Antibody variants against a DUF2007 domain-containing protein

The target is a DUF2007 domain-containing protein: MNSKYTRIFSGSFILAQTIENQLKEIGIIPVIKDDSESGRLAGFGSAIQGNQEIYVHADELATAQSIVQKVIGY

The starting antibody Fv, numbered sequentially along each chain: VH: QVQLQESGPGLVKPSQTLSLTCSFSGFSVKNNNNIVGWIRQPSGKGLEWLAYIGVFGQTSYNPSLKSRLTISKDTSKNQVSLKITSVTAADTAVYFCAREKYVSFAYWGQGTLVTVSS VL: DIQMTQSTSSLSASVGDRVTITCRASQRVARLLAWYQQKPGKAVKLLIPYASKLLSGVPSRFSGSGSGTDYTLTISSLQQEDFATYFCQQNSSLPLTFGQGTKLEIK

Predicted complex (target, then binder):
Amino acid sequence: MNSKYTRIFSGSFILAQTIENQLKEIGIIPVIKDDSESGRLAGFGSAIQGNQEIYVHADELATAQSIVQKVIGY
Amino acid sequence: QVQLQESGPGLVKPSQTLSLTCSFSGFSVKNNNNIVGWIRQPSGKGLEWLAYIGVFGQTSYNPSLKSRLTISKDTSKNQVSLKITSVTAADTAVYFCAREKYVSFAYWGQGTLVTVSS
Amino acid sequence: DIQMTQSTSSLSASVGDRVTITCRASQRVARLLAWYQQKPGKAVKLLIPYASKLLSGVPSRFSGSGSGTDYTLTISSLQQEDFATYFCQQNSSLPLTFGQGTKLEIK
């Protein structure tokens, strides 16, 4: 990950989608990391839904952290 | 087109429970990624946020009224409700419901006046 | 709690004037600051979310600016329909809080 990017969320796919949508509404474009492909590529049969990680540029960190707190209830 | 409409009792006596309902058209509270909140405006005063309820039913309340407030969703009726217990004259206000977009209250109802009087 | 202060409660202006309304937060709000317009008998209208974002359907004469604790709403050429009360609101931390409002009146 670029050193100017900071993780603001790690958790369920559905919460991550909500956070991503709210960020995009105000013009913040996050980077999403999904680990589900790793399980499939390692030969575990079917892909499993991995943990979702959301990263934003350091310049947007305070704004993005406030949005995450509102979505998850803190 | 997104529209919200508040419904309330008009007049409530002190110590009773105030019940408010927000009805929606143009979006579904069940299938929508939206936070819905309640805001009030006492006569001659500013706007006061009361509560919101999120997509997954998570709730947040203004701590100044905390134990008196309950916000809930009824997905079958496409409604959000607010209850305020043990009302006093200080609860007399116009009550608004609003839906969030752009991390802001983007769509507001017209408001409903509630008067608390004996 | 973050207190939002609009230092001017009432402002008189004429059609065509440039008007600036200010809002100060007691703490930094990370540009999670919105401006609303309120008219009697009408629903409250969101004008500017995220300090300066221009929304479709809001006239381009409205603009917002600011960062940190100091924010402004500007109307570049006042129209008859712009006489209303304007509120700022922070969305950065709970409880969500509003400024006291600035009533814009015909001179």

All complexes described here are computed models, and the binding outcomes are predictions drawn from them, not measurements.

Round 1. Glycine in place of both heavy Asn33 (CDR-H1) and light Ala30 (CDR-L1) is predicted to weaken binding relative to the starting design, which remains the reference. Heavy Gly33 loses the hydrogen bond to target Thr18. Light Gly30 keeps a backbone hydrogen bond to target Thr63 but gives up alanine's packing against target Ala62 and Thr63. This round alone cannot separate the two effects.

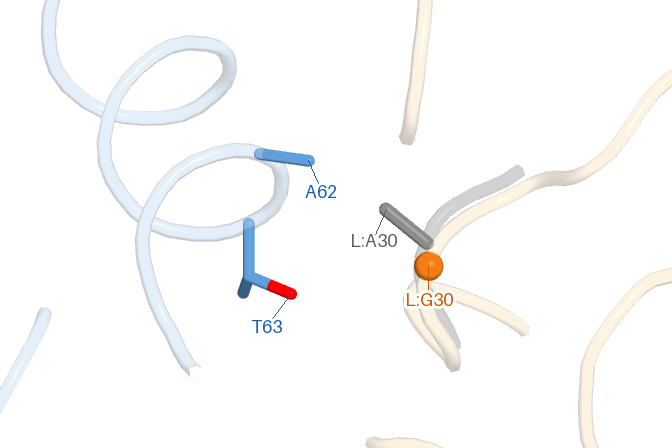
Glycine in place of light Ala30, near target Ala62 and Thr63, with the old side chain in gray, the new residue in orange and the target residues in blue. Throughout, dashed lines are the polar contacts of just the one model drawn; the description keeps to bonds found in a majority of the models.

Round 2. Aspartate in place of heavy Tyr52 (CDR-H2), with isoleucine in place of light Tyr50 (CDR-L2), is predicted to weaken binding greatly. In the reference, heavy Tyr52 lies against target Lys70, and light Tyr50 against target Ile26 and Thr63. The variant cannot be placed reliably on the target. Losing two aromatic surfaces is a plausible cause, though the share of each is unknown.

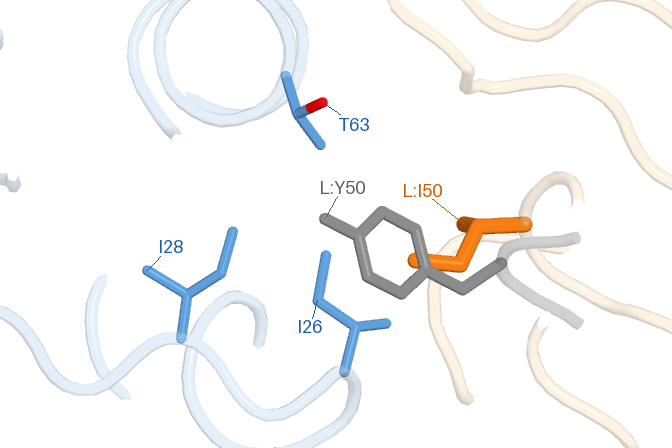
Isoleucine in place of light Tyr50, with target Ile26, Ile28 and Thr63.

Round 3. On its own, glycine in place of light Ala30 weakens predicted binding. The backbone hydrogen bond to target Thr63 again survives, while the packing against target Ala62 and Thr63 disappears. Alanine's methyl group probably supplies a useful close fit, and glycine may also loosen the loop.

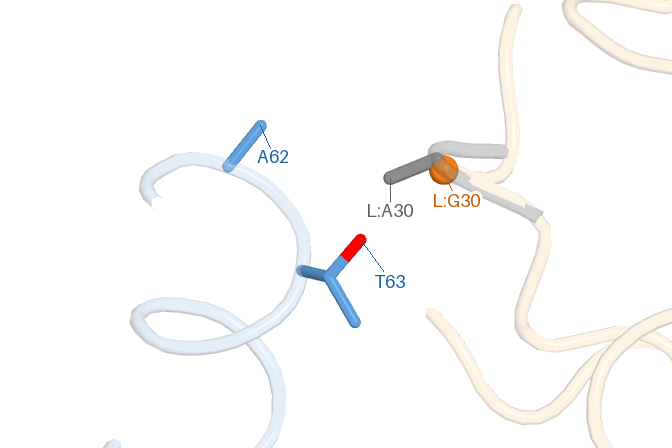
Glycine in place of light Ala30, beside target Ala62 and Thr63.

Round 4. Glycine in place of light Ser92 (CDR-L3) leaves predicted binding about the same, and the reference stands. Serine hydrogen bonds to target Ser66 through both backbone and side chain, whereas glycine retains only the backbone bond. The hydroxyl appears to add little, perhaps because water is an equally good partner.

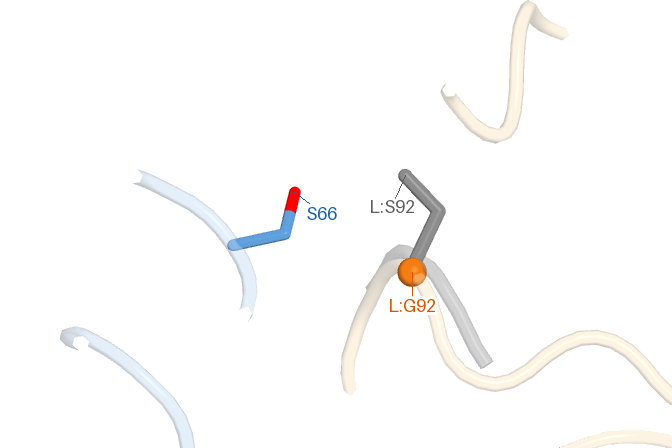
Glycine in place of light Ser92, beside target Ser66.

Round 5. With proline in place of heavy Val103 (CDR-H3), binding is predicted to weaken sharply. Valine rests on the hydrophobic side chains of target Ile26 and Ile67, and the variant yields no dependable model of the complex. Proline restricts the backbone and lacks an amide hydrogen, so it may distort this loop.

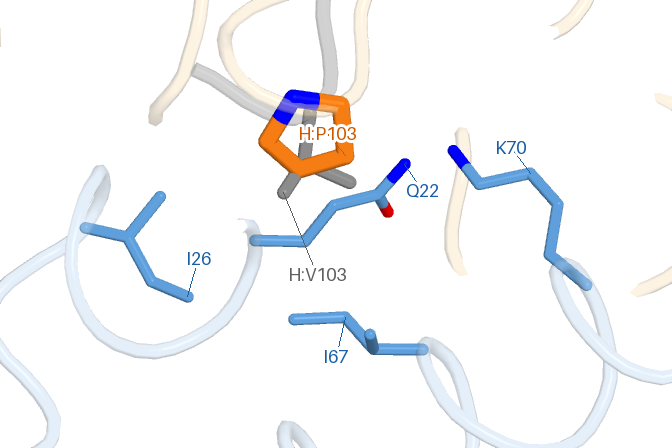
Proline in place of heavy Val103, with target Gln22, Ile26, Ile67 and Lys70.

Round 6. Arginine in place of light Tyr50 is predicted to weaken binding severely. Tyrosine covers target Ile26 and Thr63, but the variant's position is too uncertain to assign new contacts. A flexible, charged side chain is presumably a poor replacement for a flat ring on this largely nonpolar patch.

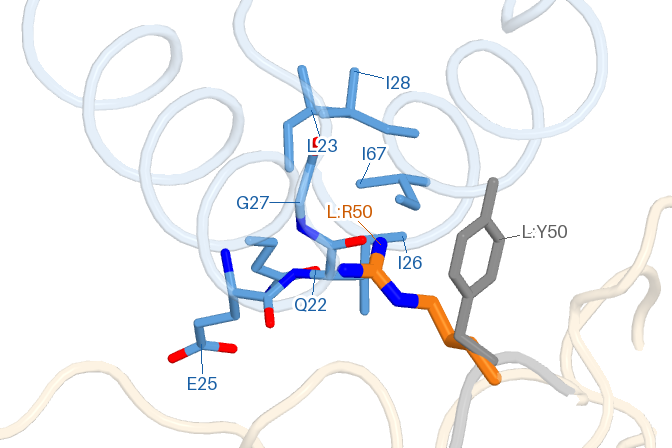
Arginine in place of light Tyr50, overlaid on the reference pose, with target residues including Glu25, Ile26, Ile28 and Ile67.

Round 7. Isoleucine in place of heavy Tyr102 (CDR-H3) makes predicted binding much weaker. The backbone hydrogen bond to target Glu25 persists, but the packing against that residue is lost, and neighboring heavy Val103 parts from target Ile26. A new salt bridge from heavy Lys101 to target Glu25 does not compensate. The ring may both cover the glutamate and help position the loop.

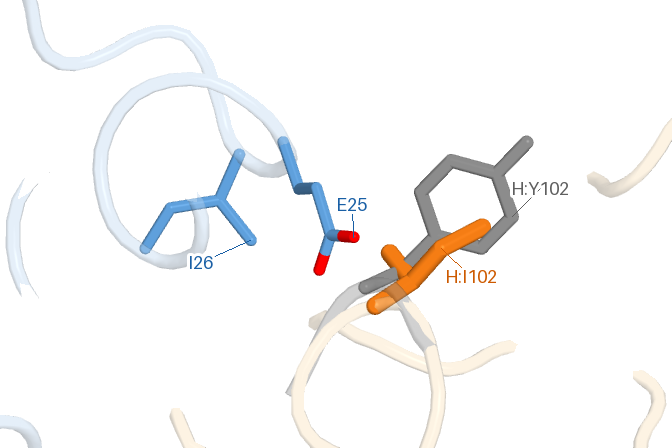
Isoleucine in place of heavy Tyr102, with target Glu25 and Ile26.

Round 8. Phenylalanine in place of light Leu96 (CDR-L3) is predicted to strengthen binding, and the variant becomes the reference. Leucine has no consistent contact with the target, and phenylalanine only grazes target Lys70. However, heavy Ile35 now packs against that lysine, and light Leu94 against target Tyr74. The benefit may therefore be largely indirect, with the ring settling the surrounding residues.

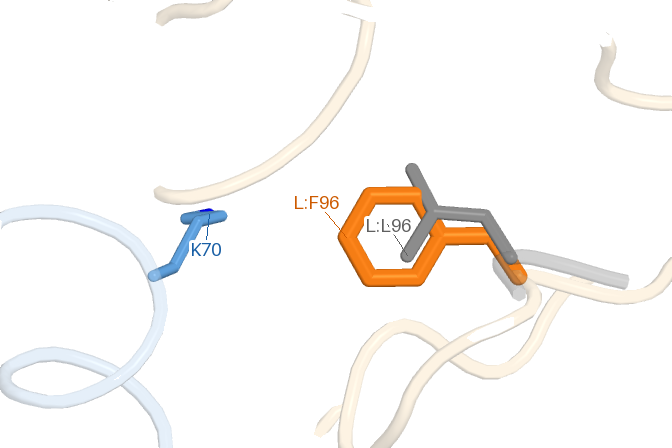
Phenylalanine in place of light Leu96, near target Lys70.

Round 9. Proline in place of light Leu32 (CDR-L1) and glutamate in place of light Lys53 (CDR-L2) together weaken predicted binding greatly. In the reference, the leucine touches target Thr63 and the lysine hydrogen bonds to the backbone of target Glu25. No trustworthy arrangement emerges for the variant. Proline could disturb its loop, and glutamate could repel target Glu25, but neither substitution is tested alone.

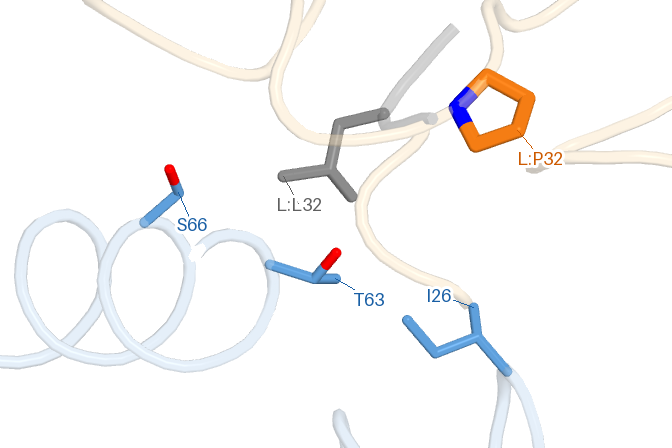
Proline in place of light Leu32, overlaid on the reference pose, with target Ile26, Thr63 and Ser66.

Round 10. Isoleucine in place of heavy Val103 is predicted to weaken binding by a wide margin. Both side chains meet target Gln22, Ile26 and Ile67, so the contacts do not explain the result. Together with the proline outcome, it suggests a position that is very sensitive to shape.

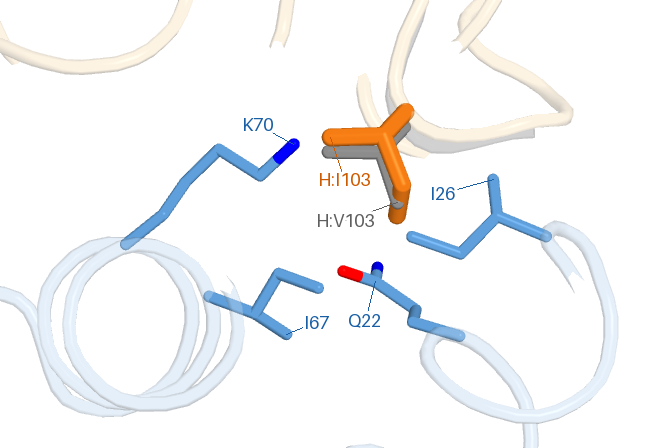
Isoleucine in place of heavy Val103, with target Gln22, Ile26, Ile67 and Lys70.

Round 11. Phenylalanine in place of light Ser92 strengthens predicted binding and is carried forward. In the current reference, serine offers only its backbone hydrogen bond to target Ser66. Phenylalanine preserves that bond and adds packing against target Ala62 and Ser66. Since glycine makes little difference here, the gain probably comes from covering helix surface that small residues leave open.

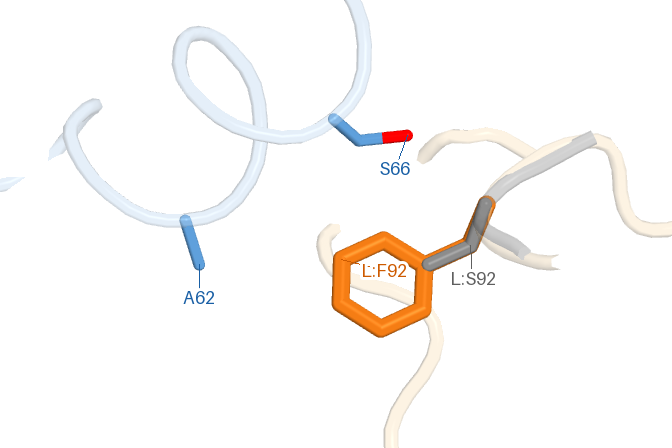
Phenylalanine in place of light Ser92, with target Ala62 and Ser66.

Round 12. With proline in place of light Leu94 and tryptophan in place of light Phe96, both in CDR-L3, predicted binding is essentially unchanged, so the reference stays. Tryptophan meets target Lys70 more fully than phenylalanine does, while proline loses leucine's contact with target Tyr74. The effects may cancel, or both may be small.

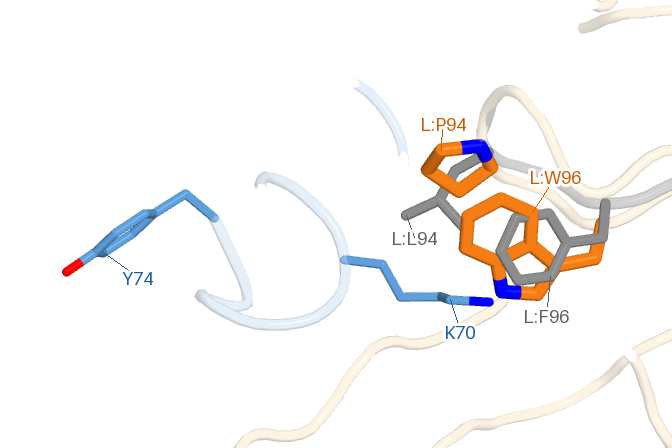
Tryptophan in place of light Phe96 and proline in place of light Leu94, with target Lys70 and Tyr74.

Round 13. Threonine in place of heavy Val55 (CDR-H2), together with proline in place of light Leu94, is predicted to strengthen binding, and both enter the reference. This time proline maintains the packing against target Tyr74. Threonine makes no lasting target contact, where valine just brushes target Thr18. Elsewhere, heavy Gln58 gains contact with target Gly73, and heavy Val103 loses contact with target Gln22. Neither substitution can be credited separately.

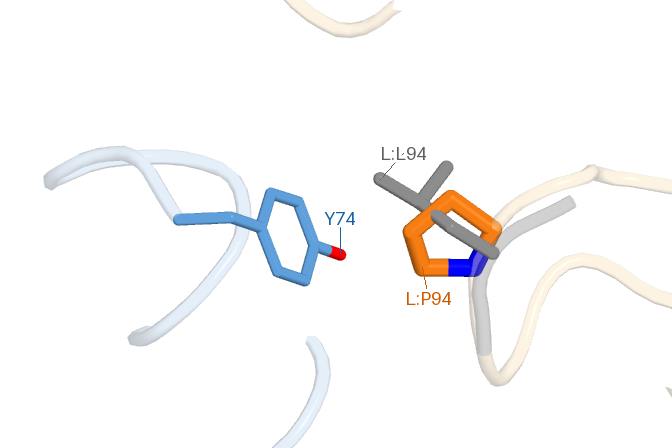
Proline in place of light Leu94, beside target Tyr74.

Round 14. Glycine in place of heavy Asn33 has little effect on predicted binding and is not retained. Asparagine's packing against target Thr18 gives way to a hydrogen bond from the glycine backbone to target Gln22, while heavy Tyr52 loses its bond to the backbone of target Lys70. The asparagine side chain seems dispensable in this setting.

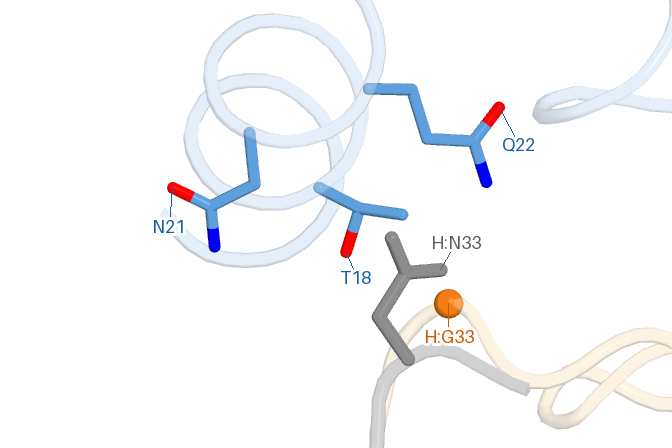
Glycine in place of heavy Asn33, with target Thr18, Asn21 and Gln22.

Round 15. Proline in place of heavy Val103, now in the current reference, is again predicted to weaken binding greatly. Proline reaches target Ile26 but, unlike valine, misses target Ile67. Heavy Tyr102 gains packing against target Gln22 and Ile67 while losing its backbone hydrogen bond to target Glu25. Light Ala30 and Tyr50 lose packing against target Ala62 and Thr63, respectively, although light Phe96 picks up target Tyr74. Such scattered changes suggest that an altered CDR-H3 shifts how both chains sit.

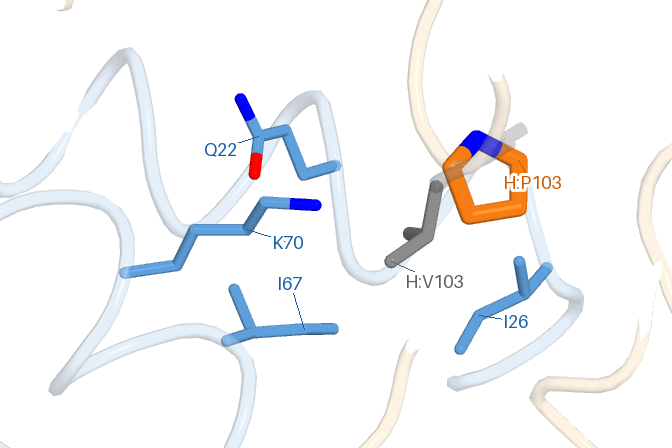
Proline in place of heavy Val103, among target Gln22, Ile26, Ile67 and Lys70.

Round 16. Tyrosine in place of light Phe96 keeps predicted binding roughly level, and phenylalanine remains in the reference. Either ring lies against target Lys70, though in the variant heavy Tyr52 loses its hydrogen bond to that lysine's backbone. The added hydroxyl brings no evident advantage.

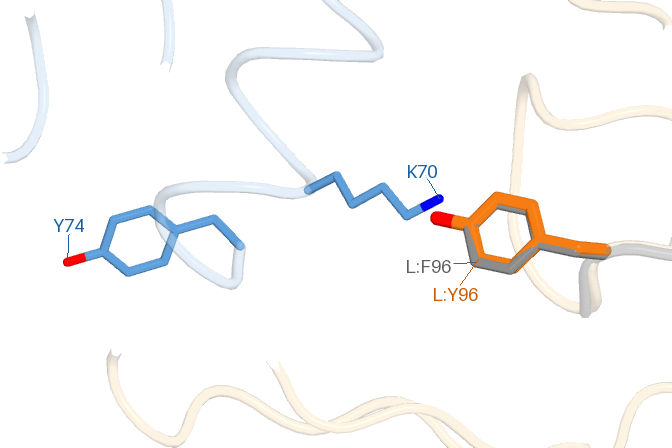
Tyrosine in place of light Phe96, with target Lys70 and Tyr74.

Round 17. Leucine in place of light Tyr50 is predicted to weaken binding sharply. It holds on to target Ile26 but no longer reaches target Thr63. New contacts from heavy Asn33 to target Gln22 and from light Phe96 to target Tyr74 do not make up the difference. Hydrophobicity alone appears insufficient here, and tyrosine's breadth probably matters.

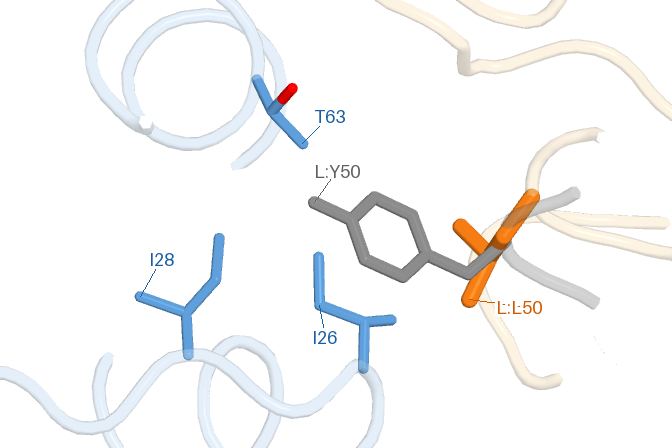
Leucine in place of light Tyr50, with target Ile26, Ile28 and Thr63.

The best design overall is the reference from round 13, which is predicted to bind far more strongly than the start. It carries heavy Thr55 and light Phe92, Pro94 and Phe96.

Its sequence: VH: QVQLQESGPGLVKPSQTLSLTCSFSGFSVKNNNNIVGWIRQPSGKGLEWLAYIGTFGQTSYNPSLKSRLTISKDTSKNQVSLKITSVTAADTAVYFCAREKYVSFAYWGQGTLVTVSS VL: DIQMTQSTSSLSASVGDRVTITCRASQRVARLLAWYQQKPGKAVKLLIPYASKLLSGVPSRFSGSGSGTDYTLTISSLQQEDFATYFCQQNFSPPFTFGQGTKLEIK

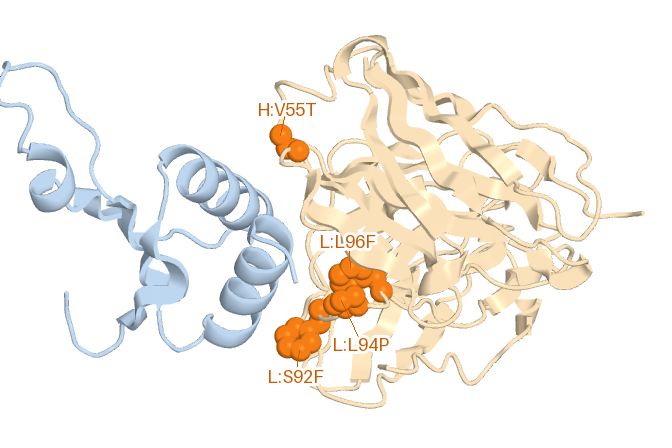
The whole final complex, with the target in pale blue, the antibody in pale orange and the side chains that differ from the start as orange spheres.

The predictions favor a binder that fits closely over the helical surface around target Ile26, Thr63 and Ile67. They call for valine at heavy 103, tyrosine at light 50 to span target Ile26 and Thr63, and tyrosine at heavy 102 against target Glu25. Around target Ala62, they prefer alanine at light 30 and phenylalanine at light 92, each combining packing with a backbone hydrogen bond.

Near target Lys70, an aromatic residue at light 96 is favored, with phenylalanine and tyrosine about equal. That lysine also lies against heavy Ile35 and Tyr52 and forms a salt bridge with heavy Glu100, while heavy Phe56 covers target Ile14, Leu15 and Thr18, though no round isolates these contributions. Heavy Thr55 and light Pro94 are supported only as a pair, and heavy 33 tolerates glycine.

The predictions argue against proline or isoleucine at heavy 103, arginine or leucine at light 50, isoleucine at heavy 102 and glycine at light 30. At these positions, a side chain appears to need a matching shape as well as suitable chemistry.